Swapping nanobody side chains against a Rhodopirellula histidine kinase

The target is a sensory transduction histidine kinase from Rhodopirellula maiorica, possibly just one domain of it. The site lies on its helices and neighbouring loop residues, and the binder is a 112-residue nanobody. All structures and binding effects described here are computed, and none has been measured.

Target sequence: MPLDDREFCEIIIDFVRRLDPQIAEMRRLVTASATNELIELAHWLKGAGGTVGYSEFTSPSSALVDAARSGSMTECEKCVDAIASIRQRLVVPVLE

Starting nanobody: EVQLVESGGGLVQAGGSLRLSCVASGIILRNHYMAWYRQPPGNERDWVATIGRRSTQYADSVKGRFTVSRDNAKNTLYLQMNSLEPEDTATYYCWDILDNIWGQGTLVTVSS

A model of the two together, with the target as the first chain:
């Protein structure tokens, strides 16, 4: 059964609505050096982004996992900045 | 507490069919974006299908063979798998995408 344009837009809007606070949480976790929680969020973003059609989150999310595992919060911050930049450039549909 | 519980896995011969179930508690499935994923032995989890309120999407590898559906009265998500092949051997998981809730998985083994 094909996905209609309205439901696809609703899925995107709901994903973005959840993504904005999760990016803020990623920044907080970098500041707190909370490595395990950061890896969990990066895995979520990789999976959820890919599933809803935003594969551009895959590479920086994978890089964030690697950076967190190495303990480099400077690299983690760069990865979160890349994720935030992608979010900033997204074209998000508007529903009335 | 939110839980997703998969069932219906088992051993089946190539060409056969199985229907997997994912029973949800603590959420109302019709209001959530759900997916089926599978993890072949020794490999990463692969996307299989997504279902929203009205629409579905499928991975190319399962289109025409697998059907995802939902019974809102039973709060249950289904995956009907037809024309099964050995490459379909995997543990199958249901996933509440946006709430990040996974089931425990159910093993499907397809023998040649």

Numbering runs sequentially along each chain, without an antibody scheme. At the start, the binder's CDR1 loop rests Tyr33 on target Ile11. In CDR2, Arg53, Arg54 and Ser55 hydrogen-bond to target Glu7, and Arg53 also pairs with Glu10. CDR3 covers target Asp14, Phe15, Trp44, Gly47 and Ala48, while its Asp99 forms a salt bridge with target Arg18.

Each step makes one or more swaps in the binder and is compared with the reference, the best design so far.

Step 1. T56I and Y58F in CDR2, with L98V in CDR3, rank worse. Binder Thr56 and Tyr58 have no steady hold on the target, whereas Leu98 lies against target Asp14 and Phe15 and makes a backbone hydrogen bond with Arg18. The variant cannot be placed confidently. Shortening Leu98 is a plausible cause, but the swaps are not separated.

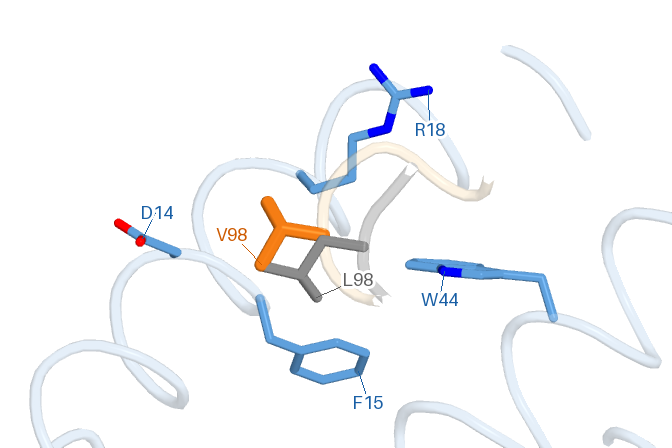
L98V beside target Asp14, Phe15, Arg18 and Trp44, with the old side chain gray, the new one orange and target residues blue. These views use one predicted model apiece and draw its polar contacts as dashes; the text goes by what most predictions agree on, which may be fewer bonds.

Step 2. With I97R in CDR3, computed binding goes down sharply. Binder Ile97 packs against target Ala48 and shares a backbone hydrogen bond with Trp44. Arginine leaves the binding position uncertain, probably because a long, charged side chain suits this nonpolar spot poorly.

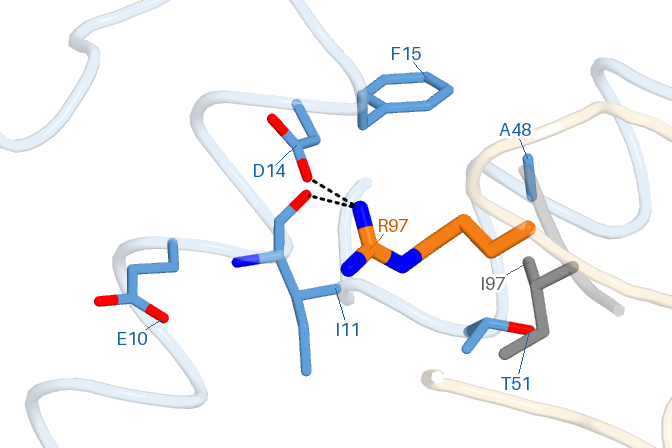
I97R with target Ile11, Asp14, Ala48 and Thr51.

Step 3. L98G is disfavored by the calculation. Glycine removes the side chain that covers target Asp14 and Phe15, and no reliable pose emerges. Lost packing and a more flexible CDR3 could both contribute.

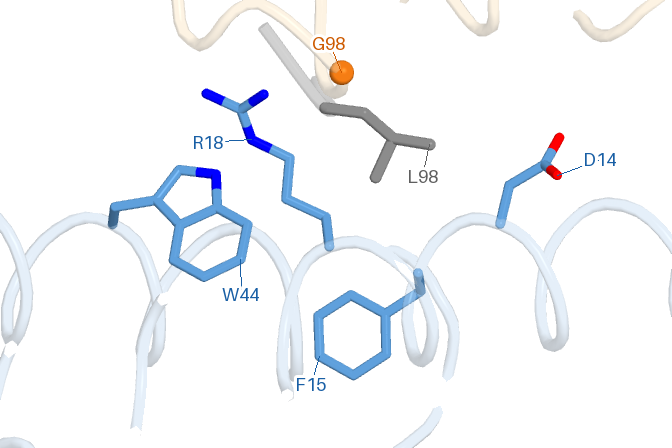
L98G laid onto the earlier design's pose, near target Asp14, Phe15 and Arg18.

Step 4. The modelled interface deteriorates with L98E, and the binder's placement is uncertain. Glutamate might seem a natural partner for target Arg18, but it would also bring negative charge close to Asp14 and replace leucine's nonpolar contact with Phe15.

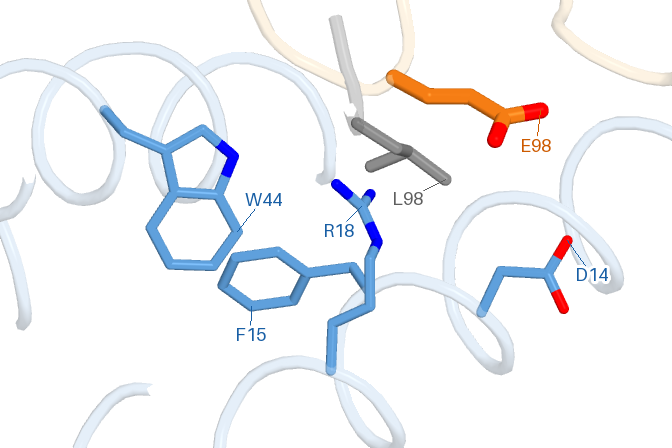
L98E among target Asp14, Phe15, Arg18 and Trp44.

Step 5. L98D reduces predicted binding, again without a dependable pose. Aspartate resembles leucine in shape but carries a charge. Taken with glutamate, it suggests that the patch at target Asp14 and Phe15 does not welcome an acid of either length.

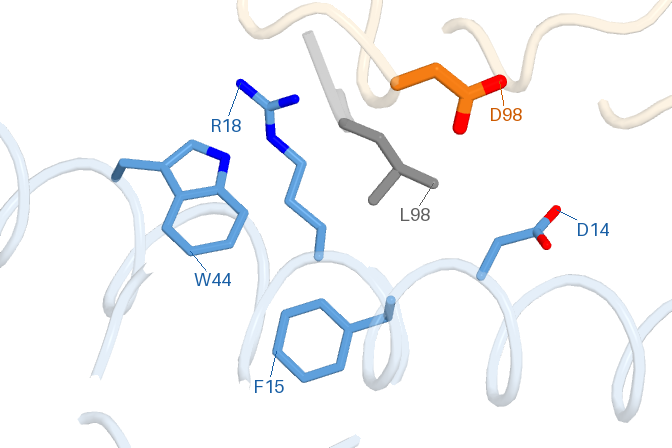
L98D laid onto the earlier design's pose, beside target Asp14, Phe15 and Arg18.

Step 6. Q57R in CDR2 leaves predicted binding essentially unchanged. Binder Gln57 has no lasting target contact, while arginine reaches Phe8, and binder Arg54 now meets target Leu3. These added contacts bring no net gain, so the starting design remains the reference.

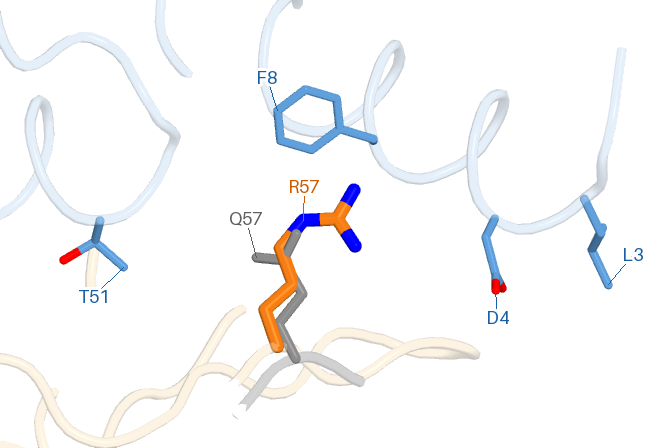
Q57R with target Leu3, Asp4, Phe8 and Thr51.

Step 7. The design carrying I97S ranks worse and has no well-defined pose. Serine is small and polar, and cannot offer isoleucine's packing against target Ala48. With the arginine result, this suggests that binder position 97 needs moderate nonpolar bulk.

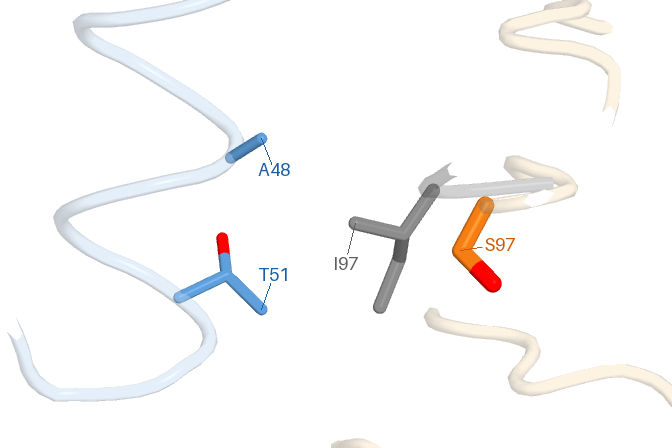
I97S laid onto the earlier design's pose, next to target Ala48 and Thr51.

Step 8. T50V, S55A and Q57K, all in CDR2, improve predicted binding, and this design becomes the reference. Binder Val50 keeps threonine's light touch on target Thr51 and also grazes Ile11. Ala55 gives up serine's hydrogen bonds to Glu7 and only brushes Asp4, while Lys57 lies against Phe8. A less polar face may suit this region, but no swap can take the credit alone. Arginine at 57 also reached Phe8, without benefit.

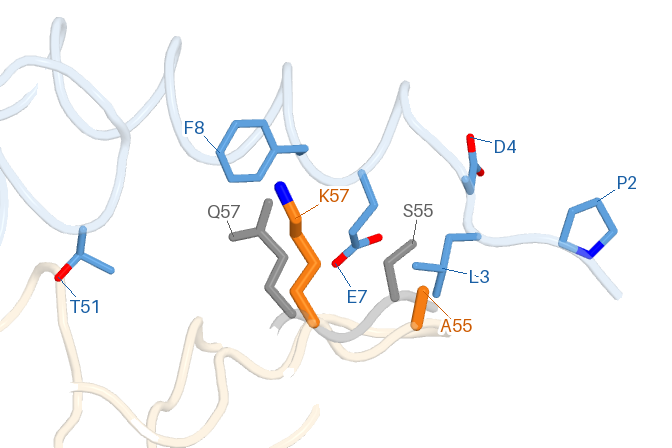
S55A and Q57K near target Asp4, Glu7 and Phe8.

Step 9. Y33M in CDR1, with R54L and K57Y in CDR2, ranks about level with the reference. Binder Tyr33 now contacts target Ile11 and hydrogen-bonds to Asp14, and methionine keeps only the Ile11 contact. Leu54 packs against Glu7 and Glu10, where arginine hardly reached Glu7. Tyr57 retains Phe8, adds Ile11, and hydrogen-bonds to Asp5 and the Phe8 backbone. Binder Asp99 loses its salt bridge to Arg18. Gains and losses may cancel, and the swaps are not kept.

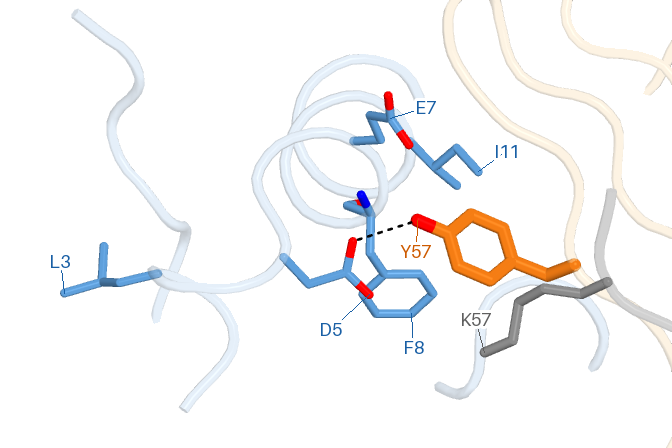
K57Y with target Asp5, Phe8 and Ile11.

Step 10. Computed binding holds roughly steady with Y33R, R53S and A55H. Binder Arg33 packs against target Glu10 and Ile11 and replaces tyrosine's hydrogen bond to Asp14 with a salt bridge. Ser53 keeps the backbone hydrogen bond to Glu7 and adds another, while His55 and Arg54 gain backbone hydrogen bonds to it. This acidic stretch seems to accept different sets of donors, and the reference stays.

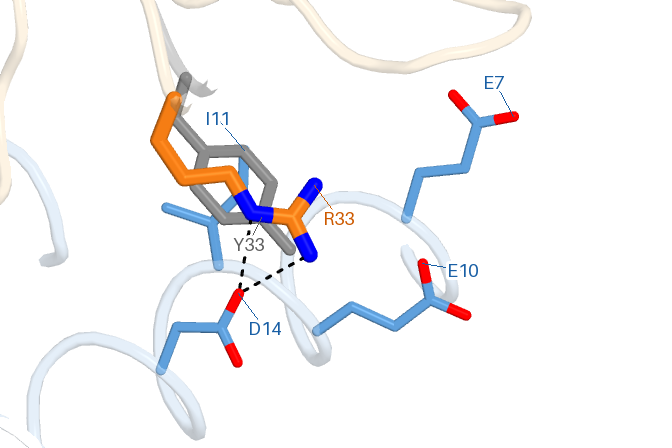
Y33R facing target Glu7, Glu10, Ile11 and Asp14.

Step 11. L98F ranks worse. The ring spreads across target Ile11, Asp14, Phe15 and Arg18, and binder Val50 settles against Thr51, but leucine's backbone hydrogen bond with Arg18 is gone. Wider contact need not mean a better fit, and the ring may push the loop out of position.

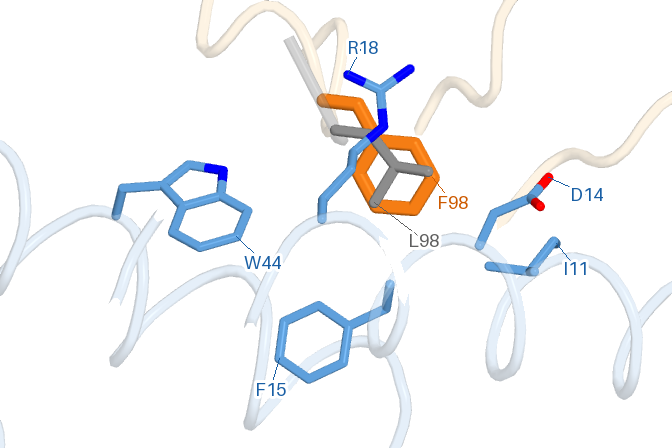
L98F against target Ile11, Asp14, Phe15 and Arg18.

Step 12. The combination V50T, L98F and D99N is strongly disfavored by the calculation, which finds no trustworthy pose. It restores a hydroxyl at binder position 50, repeats the ring at 98, and removes the charge that pairs with target Arg18. The drop exceeds that of L98F alone, so one or both of the other swaps probably add to it.

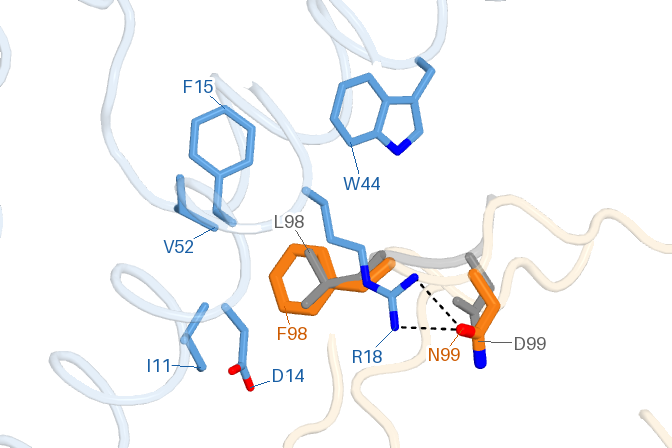
L98F and D99N near target Asp14, Phe15 and Arg18.

Step 13. Predicted binding is reduced by D99L in CDR3. The salt bridge from binder Asp99 to target Arg18 gives way to a glancing contact. A new salt bridge between binder Glu44 and target Lys46 does not make up the difference. As a lone swap, this supports the value of an acid opposite Arg18.

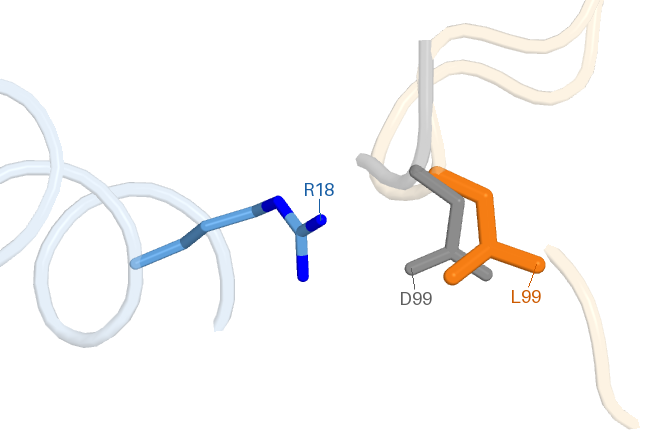
D99L opposite target Arg18.

Step 14. With Y33L, R53T and A55Y, the modelled interface deteriorates markedly. Binder Leu33 keeps target Ile11 but loses Asp14. Thr53 still hydrogen-bonds to Glu7, though the backbone bond is lost, and Tyr55 reaches Pro2. Losing Asp14 may matter, yet the Met33 design lost it without a net cost, so the contacts do not fully explain the drop.

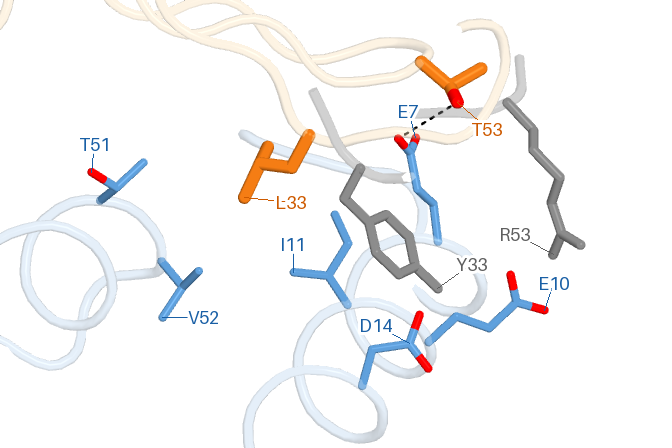
Y33L and R53T with target Glu7, Glu10, Ile11 and Asp14.

Step 15. G52A in CDR2 is favored by the calculation and joins the reference. Binder Gly52 only skims target Glu7, whereas alanine's methyl group packs against Ile11. Binder Arg54 and Ala55 gain backbone hydrogen bonds with Glu7, and Ala55 also meets Phe8. The methyl probably fills a small gap, and it may steady the loop as well.

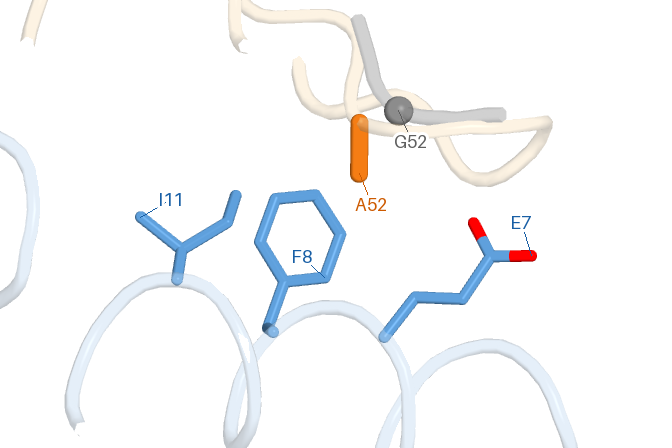
G52A beside target Glu7, Phe8 and Ile11.

Step 16. Y33I, V50I and N100D send computed binding far down. Binder Ile33 holds target Ile11 but drops the packing and hydrogen bond with Asp14. Ile50 presses on Thr51, which valine only grazed, and Asp100 in CDR3 rests on Trp44 as asparagine did. A branched side chain at 33, crowding at 50 or a charge beside the tryptophan could each be responsible.

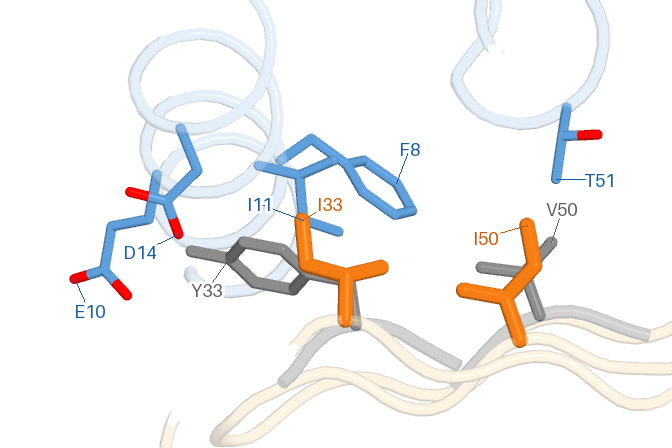
Y33I and V50I near target Ile11, Asp14 and Thr51.

Step 17. W95L in CDR3 ranks far better and gives a new reference. Binder Trp95 packs against target Gly47 and Ala48, whereas leucine makes only faint contact with Thr51, and the whole binder shifts. Its Tyr33 gains target Glu10, and framework Trp47 gains Met1 and Pro2. It loses the hydrogen bonds from Tyr37 to target Thr51 and from Arg53 to Glu7, along with Ala52's packing on Ile11. Since leucine itself touches so little, the likely benefit is that removing the bulky ring lets the binder seat better.

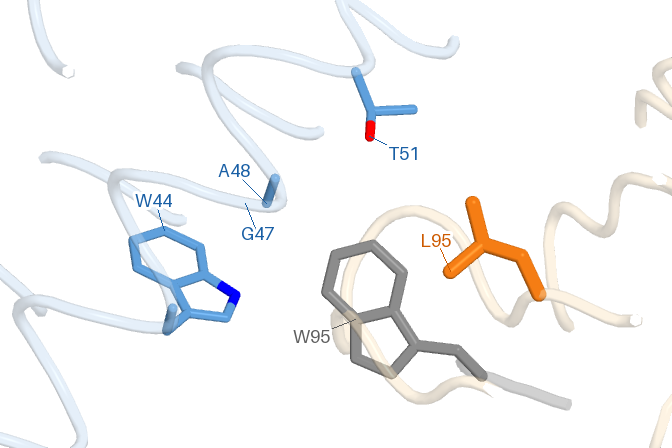
W95L with target Trp44, Gly47, Ala48 and Thr51.

Step 18. Predicted binding is greatly reduced by R53K, L95S and D99Q. In the reference, binder Arg53 lies on target Glu10 and forms a salt bridge with Asp14; Lys53 instead makes a backbone hydrogen bond with Glu7. Ser95 has no steady contact, and Gln99 scarcely reaches Arg18. The pose moves again: binder Trp47 leaves target Met1 and Pro2 for Thr51, and Tyr33 leaves Glu10. The lost salt bridges and altered seating are plausible causes, though the swaps cannot be told apart.

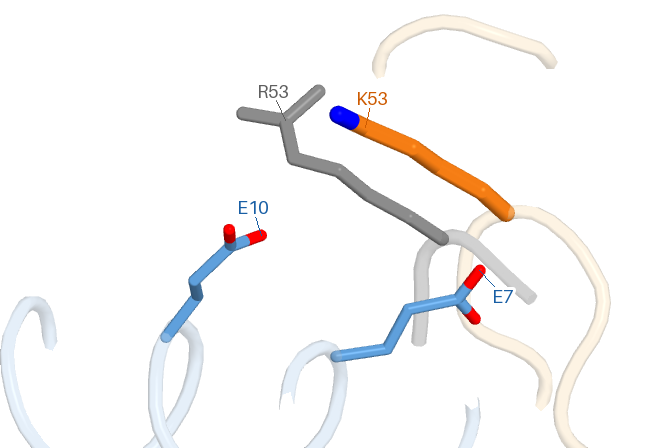
R53K near target Glu7 and Glu10, with the old binder laid onto the new pose.

Step 19. L98Y ranks far worse, and the binder can no longer be positioned reliably. Binder Leu98 packs against target Asp14 and Phe15, with backbone hydrogen bonds to Arg18 and Trp44. As with phenylalanine, an aromatic ring may be too large to preserve this arrangement.

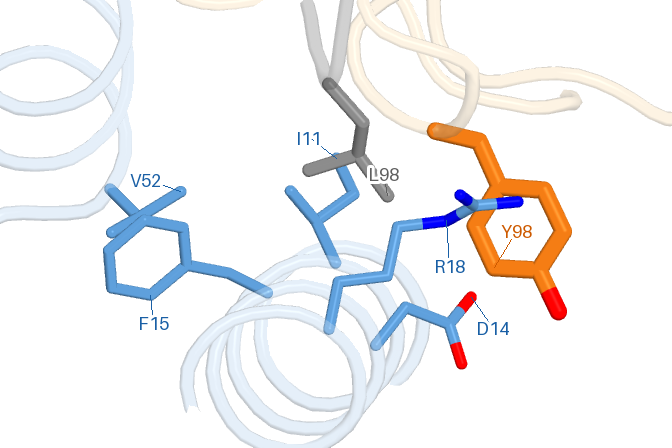
L98Y among target Ile11, Asp14, Phe15 and Arg18.

The best design comes from step 17 and carries T50V, G52A, S55A, Q57K and W95L. It ranks far better than the start, and its interface is predicted with confidence.

Final nanobody: EVQLVESGGGLVQAGGSLRLSCVASGIILRNHYMAWYRQPPGNERDWVAVIARRATKYADSVKGRFTVSRDNAKNTLYLQMNSLEPEDTATYYCLDILDNIWGQGTLVTVSS

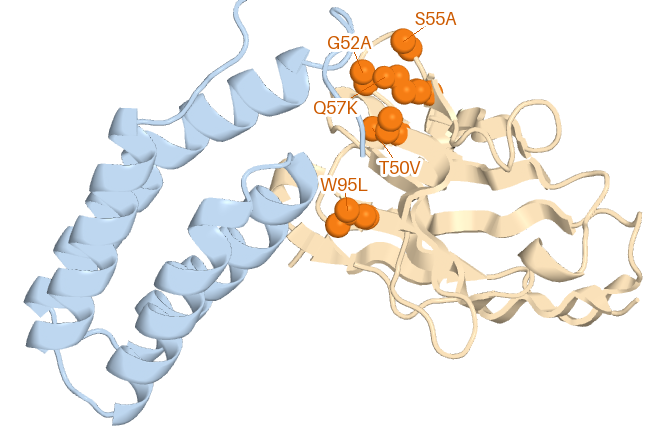
The whole final complex, with the target pale blue, the binder pale orange and the side chains that differ from the start as orange spheres.

In CDR3, the predictions favor medium-sized nonpolar side chains next to an acid. Binder Ile97 packs against target Met1, Ile11 and Thr51, Leu98 covers Asp14 and Phe15, Asp99 pairs with Arg18, and Asn100 rests on Gly47. At position 95, leucine is strongly favored over tryptophan, apparently because it leaves room.

Toward the target's N-terminus, the favored design presents compact nonpolar groups. Binder Val50, Ala52 and Ala55 gather around target Phe8, with Val50 and framework Trp47 also covering Met1. Lys57 lies on Phe8, pairs with Asp5 and hydrogen-bonds to the Pro2 backbone. Opposite target Glu10 and Asp14, binder Tyr33 and Arg53 combine packing with a hydrogen bond and a salt bridge, respectively. Of the swaps kept, only G52A and W95L are shown to help on their own.

The predictions disfavor arginine or serine at binder position 97, glycine, acids or aromatic rings at 98, and replacing the acid at 99 with leucine. Leucine or isoleucine at 33 also calls for caution, although both appear only alongside other swaps.